# Mutating a nanobody against arsenate reductase

The target is a bacterial arsenate reductase.

Target sequence: MDYKAVHIVEETPSQEVILNWLETSGFELKQFFNTSGIKYRELGLKDKVGSLSNQEAAELLASDGMLLKRPILVENGTVKQIGYRKPYEELGLK

Starting nanobody, numbered sequentially rather than by an antibody scheme: QVQLVESGGGLVQPGRSLRLSCAASGYTFTPVLMAWYRQAPGKQRELVASILSHGLASYADSVKGRFTISRDNGKNTVYLQMNSLKPEDTAVYYCNVDVTNYWGQGTQVTVSS

The two are predicted to dock like this:
């Protein structure tokens, strides 16, 4: 396993990084939001995320560390898993 | 640097109205999300209303039907129209843009007979 190409993202990345993820990784925009989080609920984002462009979502996700769903598993710049769903060993991490 | 300036507060009787304004300066683009919060003495700051750049708004249950949030994107200004004011609306009101940690001094609203 080439772990240099595999990275678990636990800190909020830049707006440019998030925008690239939204445009290239095949995940739906809502999947990047911490929908169980206090900020998501307080801001009424459930009713707003369907109206966001990728650029708008990236701006919000980069602005507050409580909005982005974490951890994010990245391989070669592409998101492989959002949140902890599969044991990382099943994804080939050693 | 971003600066937030709230205005429009005051002392009013129950049932009356106030309109708050908040200008955000130091931005070179239109904020995606603008919001109003309030903080009563001894309480935590709470969200009152929020609005996206294209006008989709949401409100805390305690103010639905009485308060209306709006914005002027050309001026990076957010407004809060507060109708049918109640004593429990007494607080310092703060605006916020894009969920940042930047806060102004706020504007005091006092509803008392």
């Amino acid at each position: 396993m080439d772990y240099k190409a595999v990275h678990i993202v636990e800190e909020t990345p830049s707006q440019e990084v998030i925008l690239n993820w939204l445009e290239t990784s095949g995940f739906e925009l809502k999947q990047f939001f911490n929908t169980s989080g206090i900020k998501y609920r307080e801001l009424g984002l459930k009713d707003k995320v369907g109206s966001l462009s990728n650029q708008e979502a990236a701006e919000l996700l980069a602005s507050d560390g409580m909005l982005l769903k974490r951890p994010i598993l990245v391989e070669n710049g592409t998101v492989k898993q959002i949140g902890y769903r599969k044991p990382y060993e099943e994804l080939g991490l050693k | 640097q971003v600066q937030l300036v709230e205005s429009g507060g005051g002392l009013v009787q129950p049932g009356r109205s106030l309109r708050l304004s908040c200008a955000a300066s130091g931005y070179t683009f239109t904020p995606v999300l603008m919001a109003w919060y309030r903080q009563a003495p001894g309480k935590q700051r709470e969200l009152v209303a929020s609005i996206l750049s294209h006008g989709l708004a949401s409100y805390a249950d305690s103010v639905k039907g009485r308060f209306t949030i709006s914005r002027d994107n050309g001026k990076n200004t957010v407004y809060l129209q507060m109708n049918s004011l109640k004593p429990e609306d007494t607080a310092v009101y703060y605006c916020n843009v894009d969920v940042t940690n930047y806060w102004g001094q706020g504007t005091q609203v006092t509803v008392s007979s």

Nothing here is measured: all structures and effects on binding are computed predictions.

Trial 1. Pro31 in CDR1 is changed to Asn. According to the prediction, this variant binds far worse than the baseline, the best design so far. The proline only grazes target Glu59, and the variant cannot be placed reliably. So small a contact does not explain the loss; the rigid ring may help shape the loop.

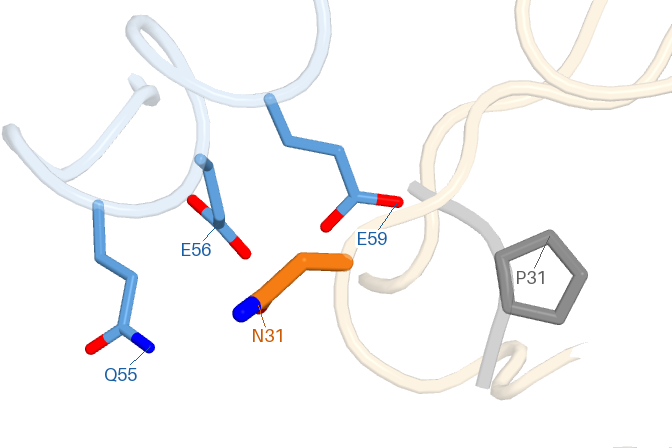
Pro31 to Asn, overlaid on the earlier pose near target Gln55, Glu56 and Glu59, with the old side chain gray, the new one orange and target residues blue. These views use one predicted model apiece and draw its polar contacts as dashes; some don't hold up in repeat predictions, and the text doesn't count them.

Trial 2. Under Ser50 to Arg, in CDR2, predicted binding is much worse. The serine hydrogen-bonds to target Lys48 and the backbone of target Leu43, whereas the variant has no dependable pose. Arginine is probably too large here, and would bring positive charge near the lysine.

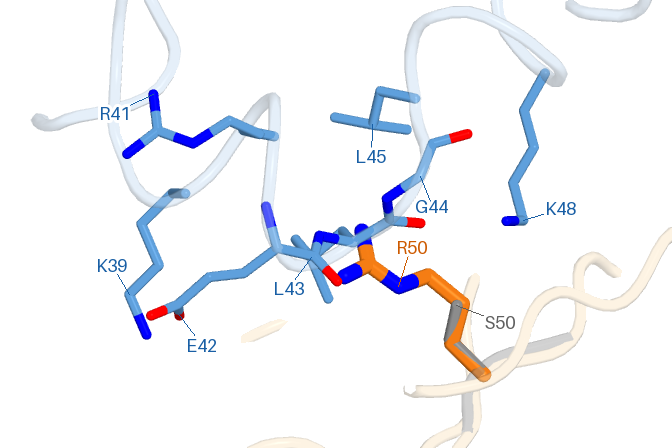
Ser50 to Arg, overlaid on the earlier pose near target Leu43, Gly44 and Lys48.

Trial 3. The binder bearing Asp98 to Glu, in CDR3, is expected to engage the target less tightly than the baseline does. Asp98 makes a backbone hydrogen bond to target Ser63 but lies against the like-charged Glu59. Glutamate lengthens the side chain without removing that charge, though its uncertain pose leaves the cause open.

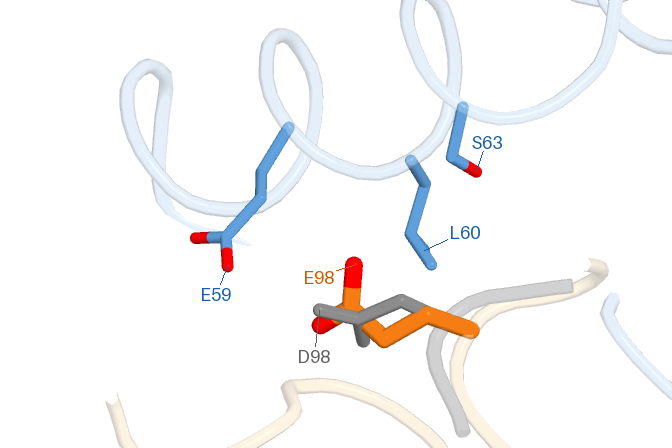
Asp98 to Glu, with target Glu59, Leu60 and Ser63.

Trial 4. A variant combining Ser53 to Arg in CDR2 with Val99 to Ser in CDR3 shows better predicted binding. Ser53 hardly reaches target Glu56, while arginine forms salt bridges with both Glu56 and Glu59. Val99 rests against target Lys39, Leu43, Asp64 and Leu67; serine instead hydrogen-bonds to Lys39 and Asp64. The binder's Asp98 also loses its close approach to Glu59. This trial cannot divide the credit, and both mutations enter the baseline.

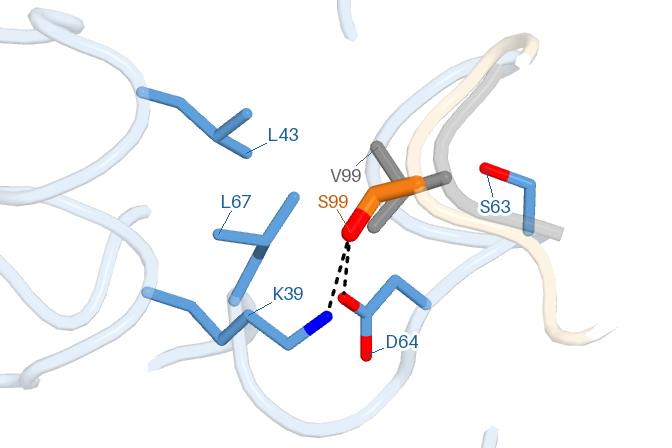
Val99 to Ser, with target Lys39, Leu43, Asp64 and Leu67.

Trial 5. For Leu52 to Phe, in CDR2, the computed verdict is a severely impaired binder. The leucine nestles against target Lys48 and the target's own Leu52. With phenylalanine no convincing pose emerges, suggesting that this spot needs a particular shape as well as hydrophobicity.

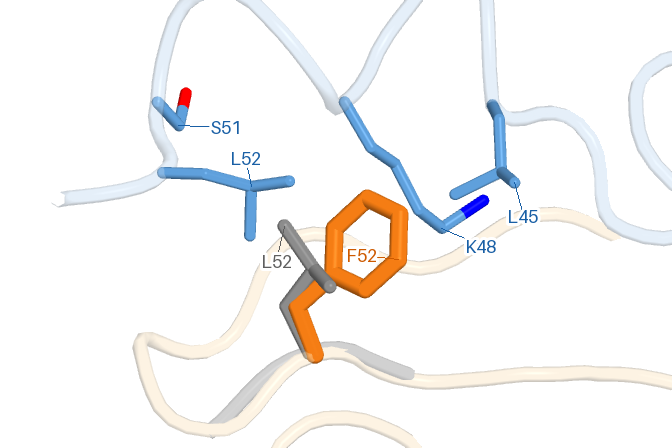
Binder Leu52 to Phe, overlaid on the earlier pose near target Lys48, Ser51 and Leu52.

Trial 6. Together, Arg53 to His and His54 to Val in CDR2 sharply lower predicted affinity. In the baseline, Arg53 pairs with target Glu56 and Glu59, and His54 leans on target Ser51. The variant's placement is unreliable. A shorter, mostly neutral histidine would be a poor partner for the glutamates, but either mutation could be responsible.

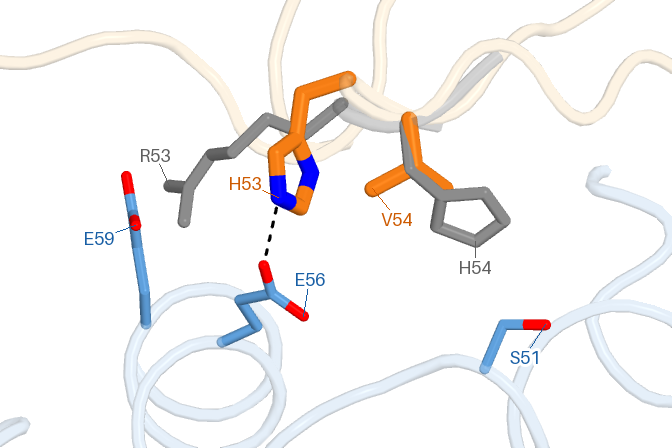
Arg53 to His and His54 to Val, with target Ser51, Glu56 and Glu59.

Trial 7. With His54 to Asn alone, the model predicts better binding. Histidine simply rests against target Ser51, whereas asparagine hydrogen-bonds to it. The small amide seems better placed to meet this polar residue, and Asn54 is carried forward.

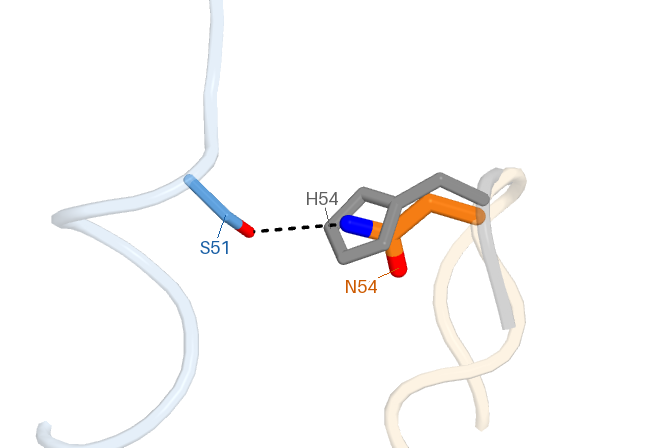
His54 to Asn, with target Ser51.

Trial 8. Under Ser99 to Leu, computed binding is far worse. Leucine touches target Leu43, Asp64 and Leu67 but gives up the hydrogen bonds to Lys39 and Asp64, and the binder's Leu33 loses contact with target Leu60. The added hydrophobic surface apparently cannot replace the polar interactions.

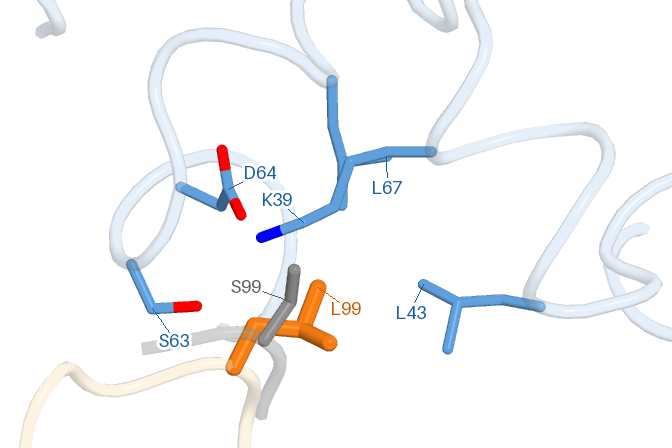
Ser99 to Leu, with target Lys39, Leu43, Asp64 and Leu67.

Trial 9. The binder bearing Ser50 to Tyr is predicted to hold the target much less tightly. Tyrosine retains a hydroxyl, but on a large ring, and the variant has no trustworthy pose. As with arginine, there is probably too little room where serine bonds to target Lys48 and the Leu43 backbone.

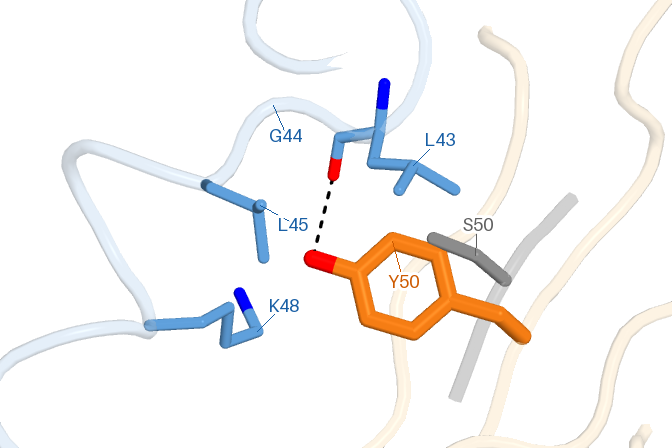
Ser50 to Tyr, with target Leu43, Gly44 and Lys48.

Trial 10. The Ser99 to Ala variant shows much poorer modelled binding. Alanine touches target Lys39 and Leu43 and makes a backbone hydrogen bond to Lys39, but the bond to Asp64 is gone. Three other binder-to-target contacts also disappear: Leu33 with Leu60, Asn54 with Ser51, and Ser58 with the Leu43 backbone. Small size is not enough, which points to a role for the hydroxyl.

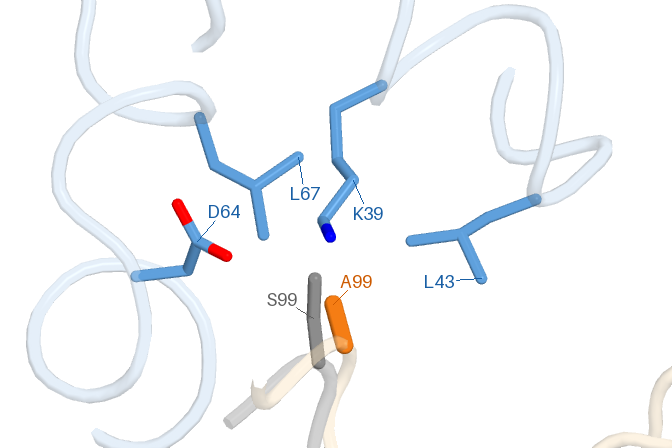
Ser99 to Ala, with target Lys39, Leu43 and Asp64.

Trial 11. Changing the binder's Leu52 to Met gives a greatly impaired binder in the prediction. Methionine touches the same target residues, Lys48 and Leu52, so the contacts do not explain the result. Since phenylalanine also fares badly, leucine's compact, branched shape may matter.

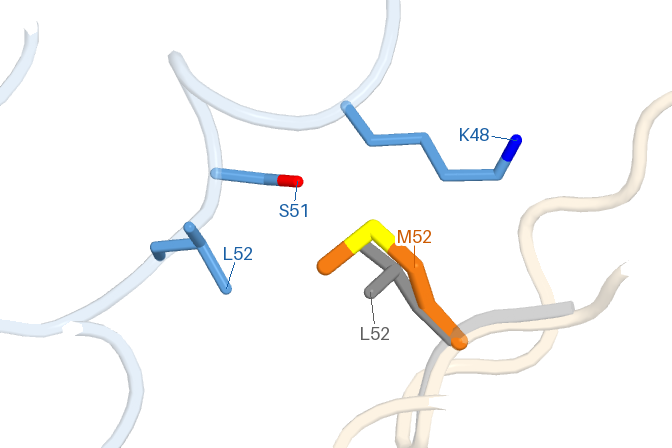
Binder Leu52 to Met, with target Lys48, Ser51 and Leu52.

Trial 12. Asp98 to Asn raises predicted affinity above the baseline. The backbone hydrogen bond to target Ser63 gives way to a hydrogen bond with Glu59 and packing against Leu60. Unlike aspartate or glutamate, a neutral amide can donate a hydrogen bond to a carboxylate without repelling it, a likely reason for the gain. Asn98 joins the baseline.

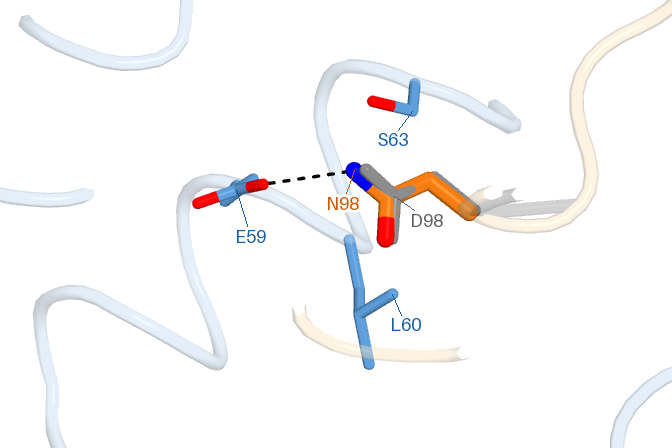
Asp98 to Asn, with target Glu59, Leu60 and Ser63.

Trial 13. According to the prediction, the Ser99 to Lys variant binds far worse than the baseline. Lysine could in principle pair with target Asp64, yet it makes no lasting contact, perhaps because it is long and target Lys39 is nearby. Serine's bonds are lost, as are those from binder Asn54 to Ser51, Ser58 to the Leu43 backbone, and Asn98 to Glu59.

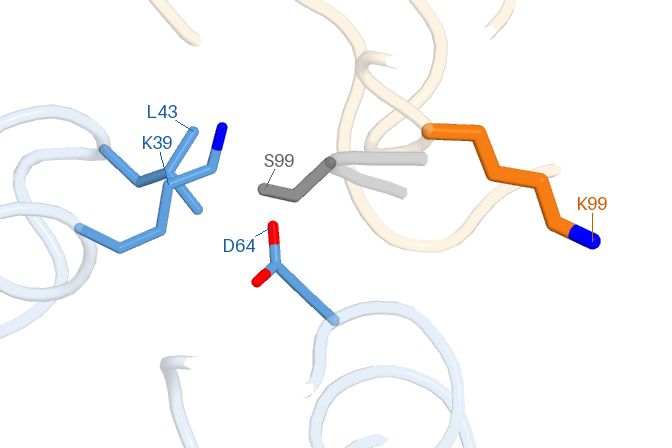
Ser99 to Lys, with target Lys39, Leu43 and Asp64.

Trial 14. Under Leu33 to Glu, in CDR1, expected binding is much worse. Leucine packs against target Leu43, Lys48 and Leu60, while glutamate only brushes the two leucines. The binder's Ser50 loses its bond to the Leu43 backbone, although Asn98 gains a backbone bond to target Ser63. A carboxylate seems ill suited to this largely hydrophobic patch, even with a lysine close by.

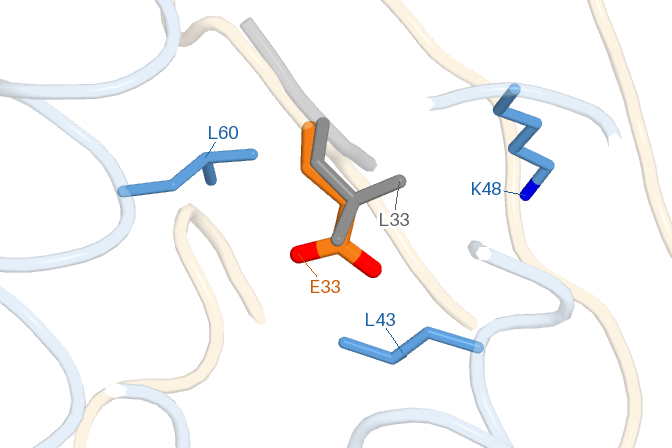
Leu33 to Glu, with target Leu43, Lys48 and Leu60.

Trial 15. The binder bearing both Ser99 to Val and Thr100 to Lys, in CDR3, is predicted to engage the target less tightly. Valine trades serine's hydrogen bonds for packing against target Leu43, Asp64 and Leu67. Lysine rests against target Ser63, which threonine scarcely touches. The binder's Asn98 gains a backbone bond to Ser63, and its Leu33 loses target Leu60. The two mutations' effects cannot be separated from this variant alone.

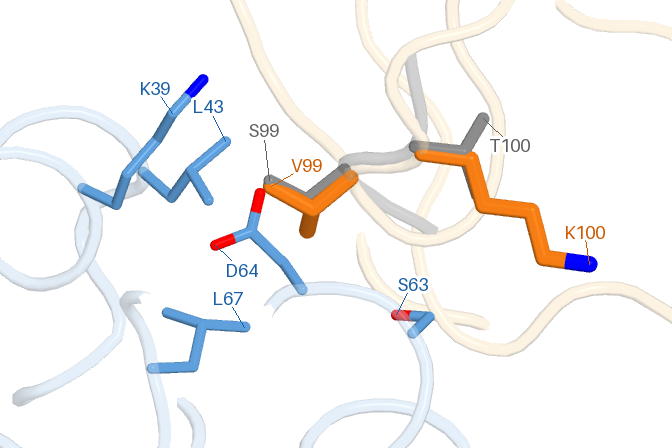
Ser99 to Val and Thr100 to Lys, with target Lys39, Leu43, Ser63, Asp64 and Leu67.

Trial 16. The variant with only Ser99 to Val shows far poorer predicted binding. Valine contacts target Lys39, Leu43, Asp64 and Leu67 without serine's hydrogen bonds, and binder Asn98 and Leu33 change as in the previous trial. This reversion isolates the value of Ser99 in the current baseline. It also suggests that Lys100 softens the loss, although that mutation is never tested alone.

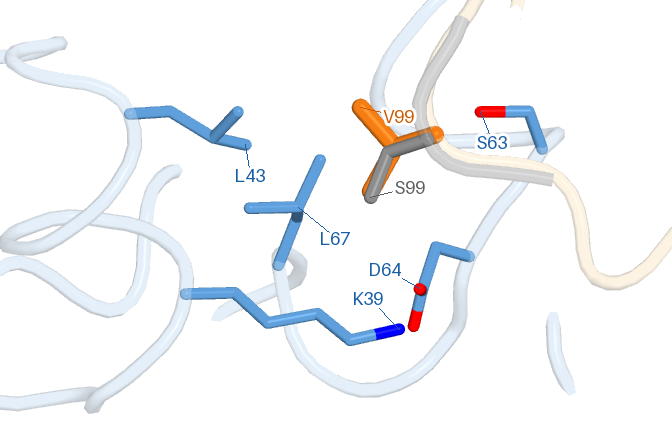
Ser99 to Val, with target Lys39, Leu43, Asp64 and Leu67.

The best design is that of trial 12, carrying Ser53 to Arg, His54 to Asn, Asp98 to Asn and Val99 to Ser. It is predicted to bind far better than the starting nanobody, with a confidently modelled interface.

Final sequence: QVQLVESGGGLVQPGRSLRLSCAASGYTFTPVLMAWYRQAPGKQRELVASILRNGLASYADSVKGRFTISRDNGKNTVYLQMNSLKPEDTAVYYCNVNSTNYWGQGTQVTVSS

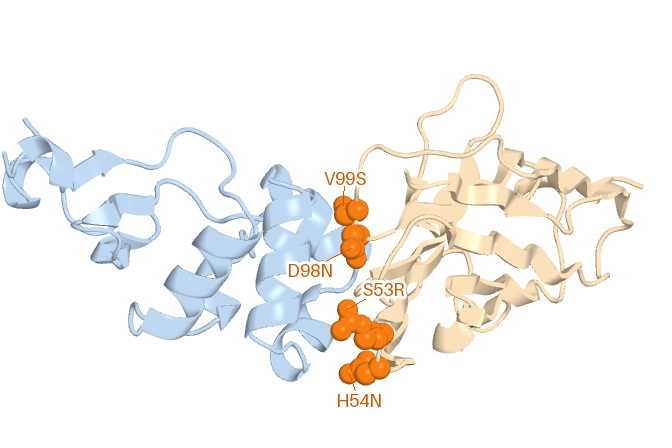
The final complex, with the target pale blue, the binder pale orange and the side chains that differ from the start as orange spheres.

Against this mostly helical site, the predictions favor a hydrophobic contact supported by compact hydrogen-bonding residues. The binder's Leu33 covers target Leu43, Lys48 and Leu60, and its Leu52 fits against target Lys48 and Leu52. Binder Ser50 and Ser58 bond to target Lys48 and the Leu43 backbone, Asn54 to Ser51, and Ser99 to Lys39 and Asp64. The target's acidic Glu56 and Glu59 suit a positive Arg53, whose contribution is never isolated, and a neutral hydrogen-bond donor at binder position 98. Binder Phe29, Val32, Leu47 and Leu56 add packing but are untested.

The predictions favor keeping the binder's Pro31 and avoiding acidic side chains at positions 33 and 98, bulky ones at 50, phenylalanine or methionine at 52, and hydrophobic residues or lysine at 99.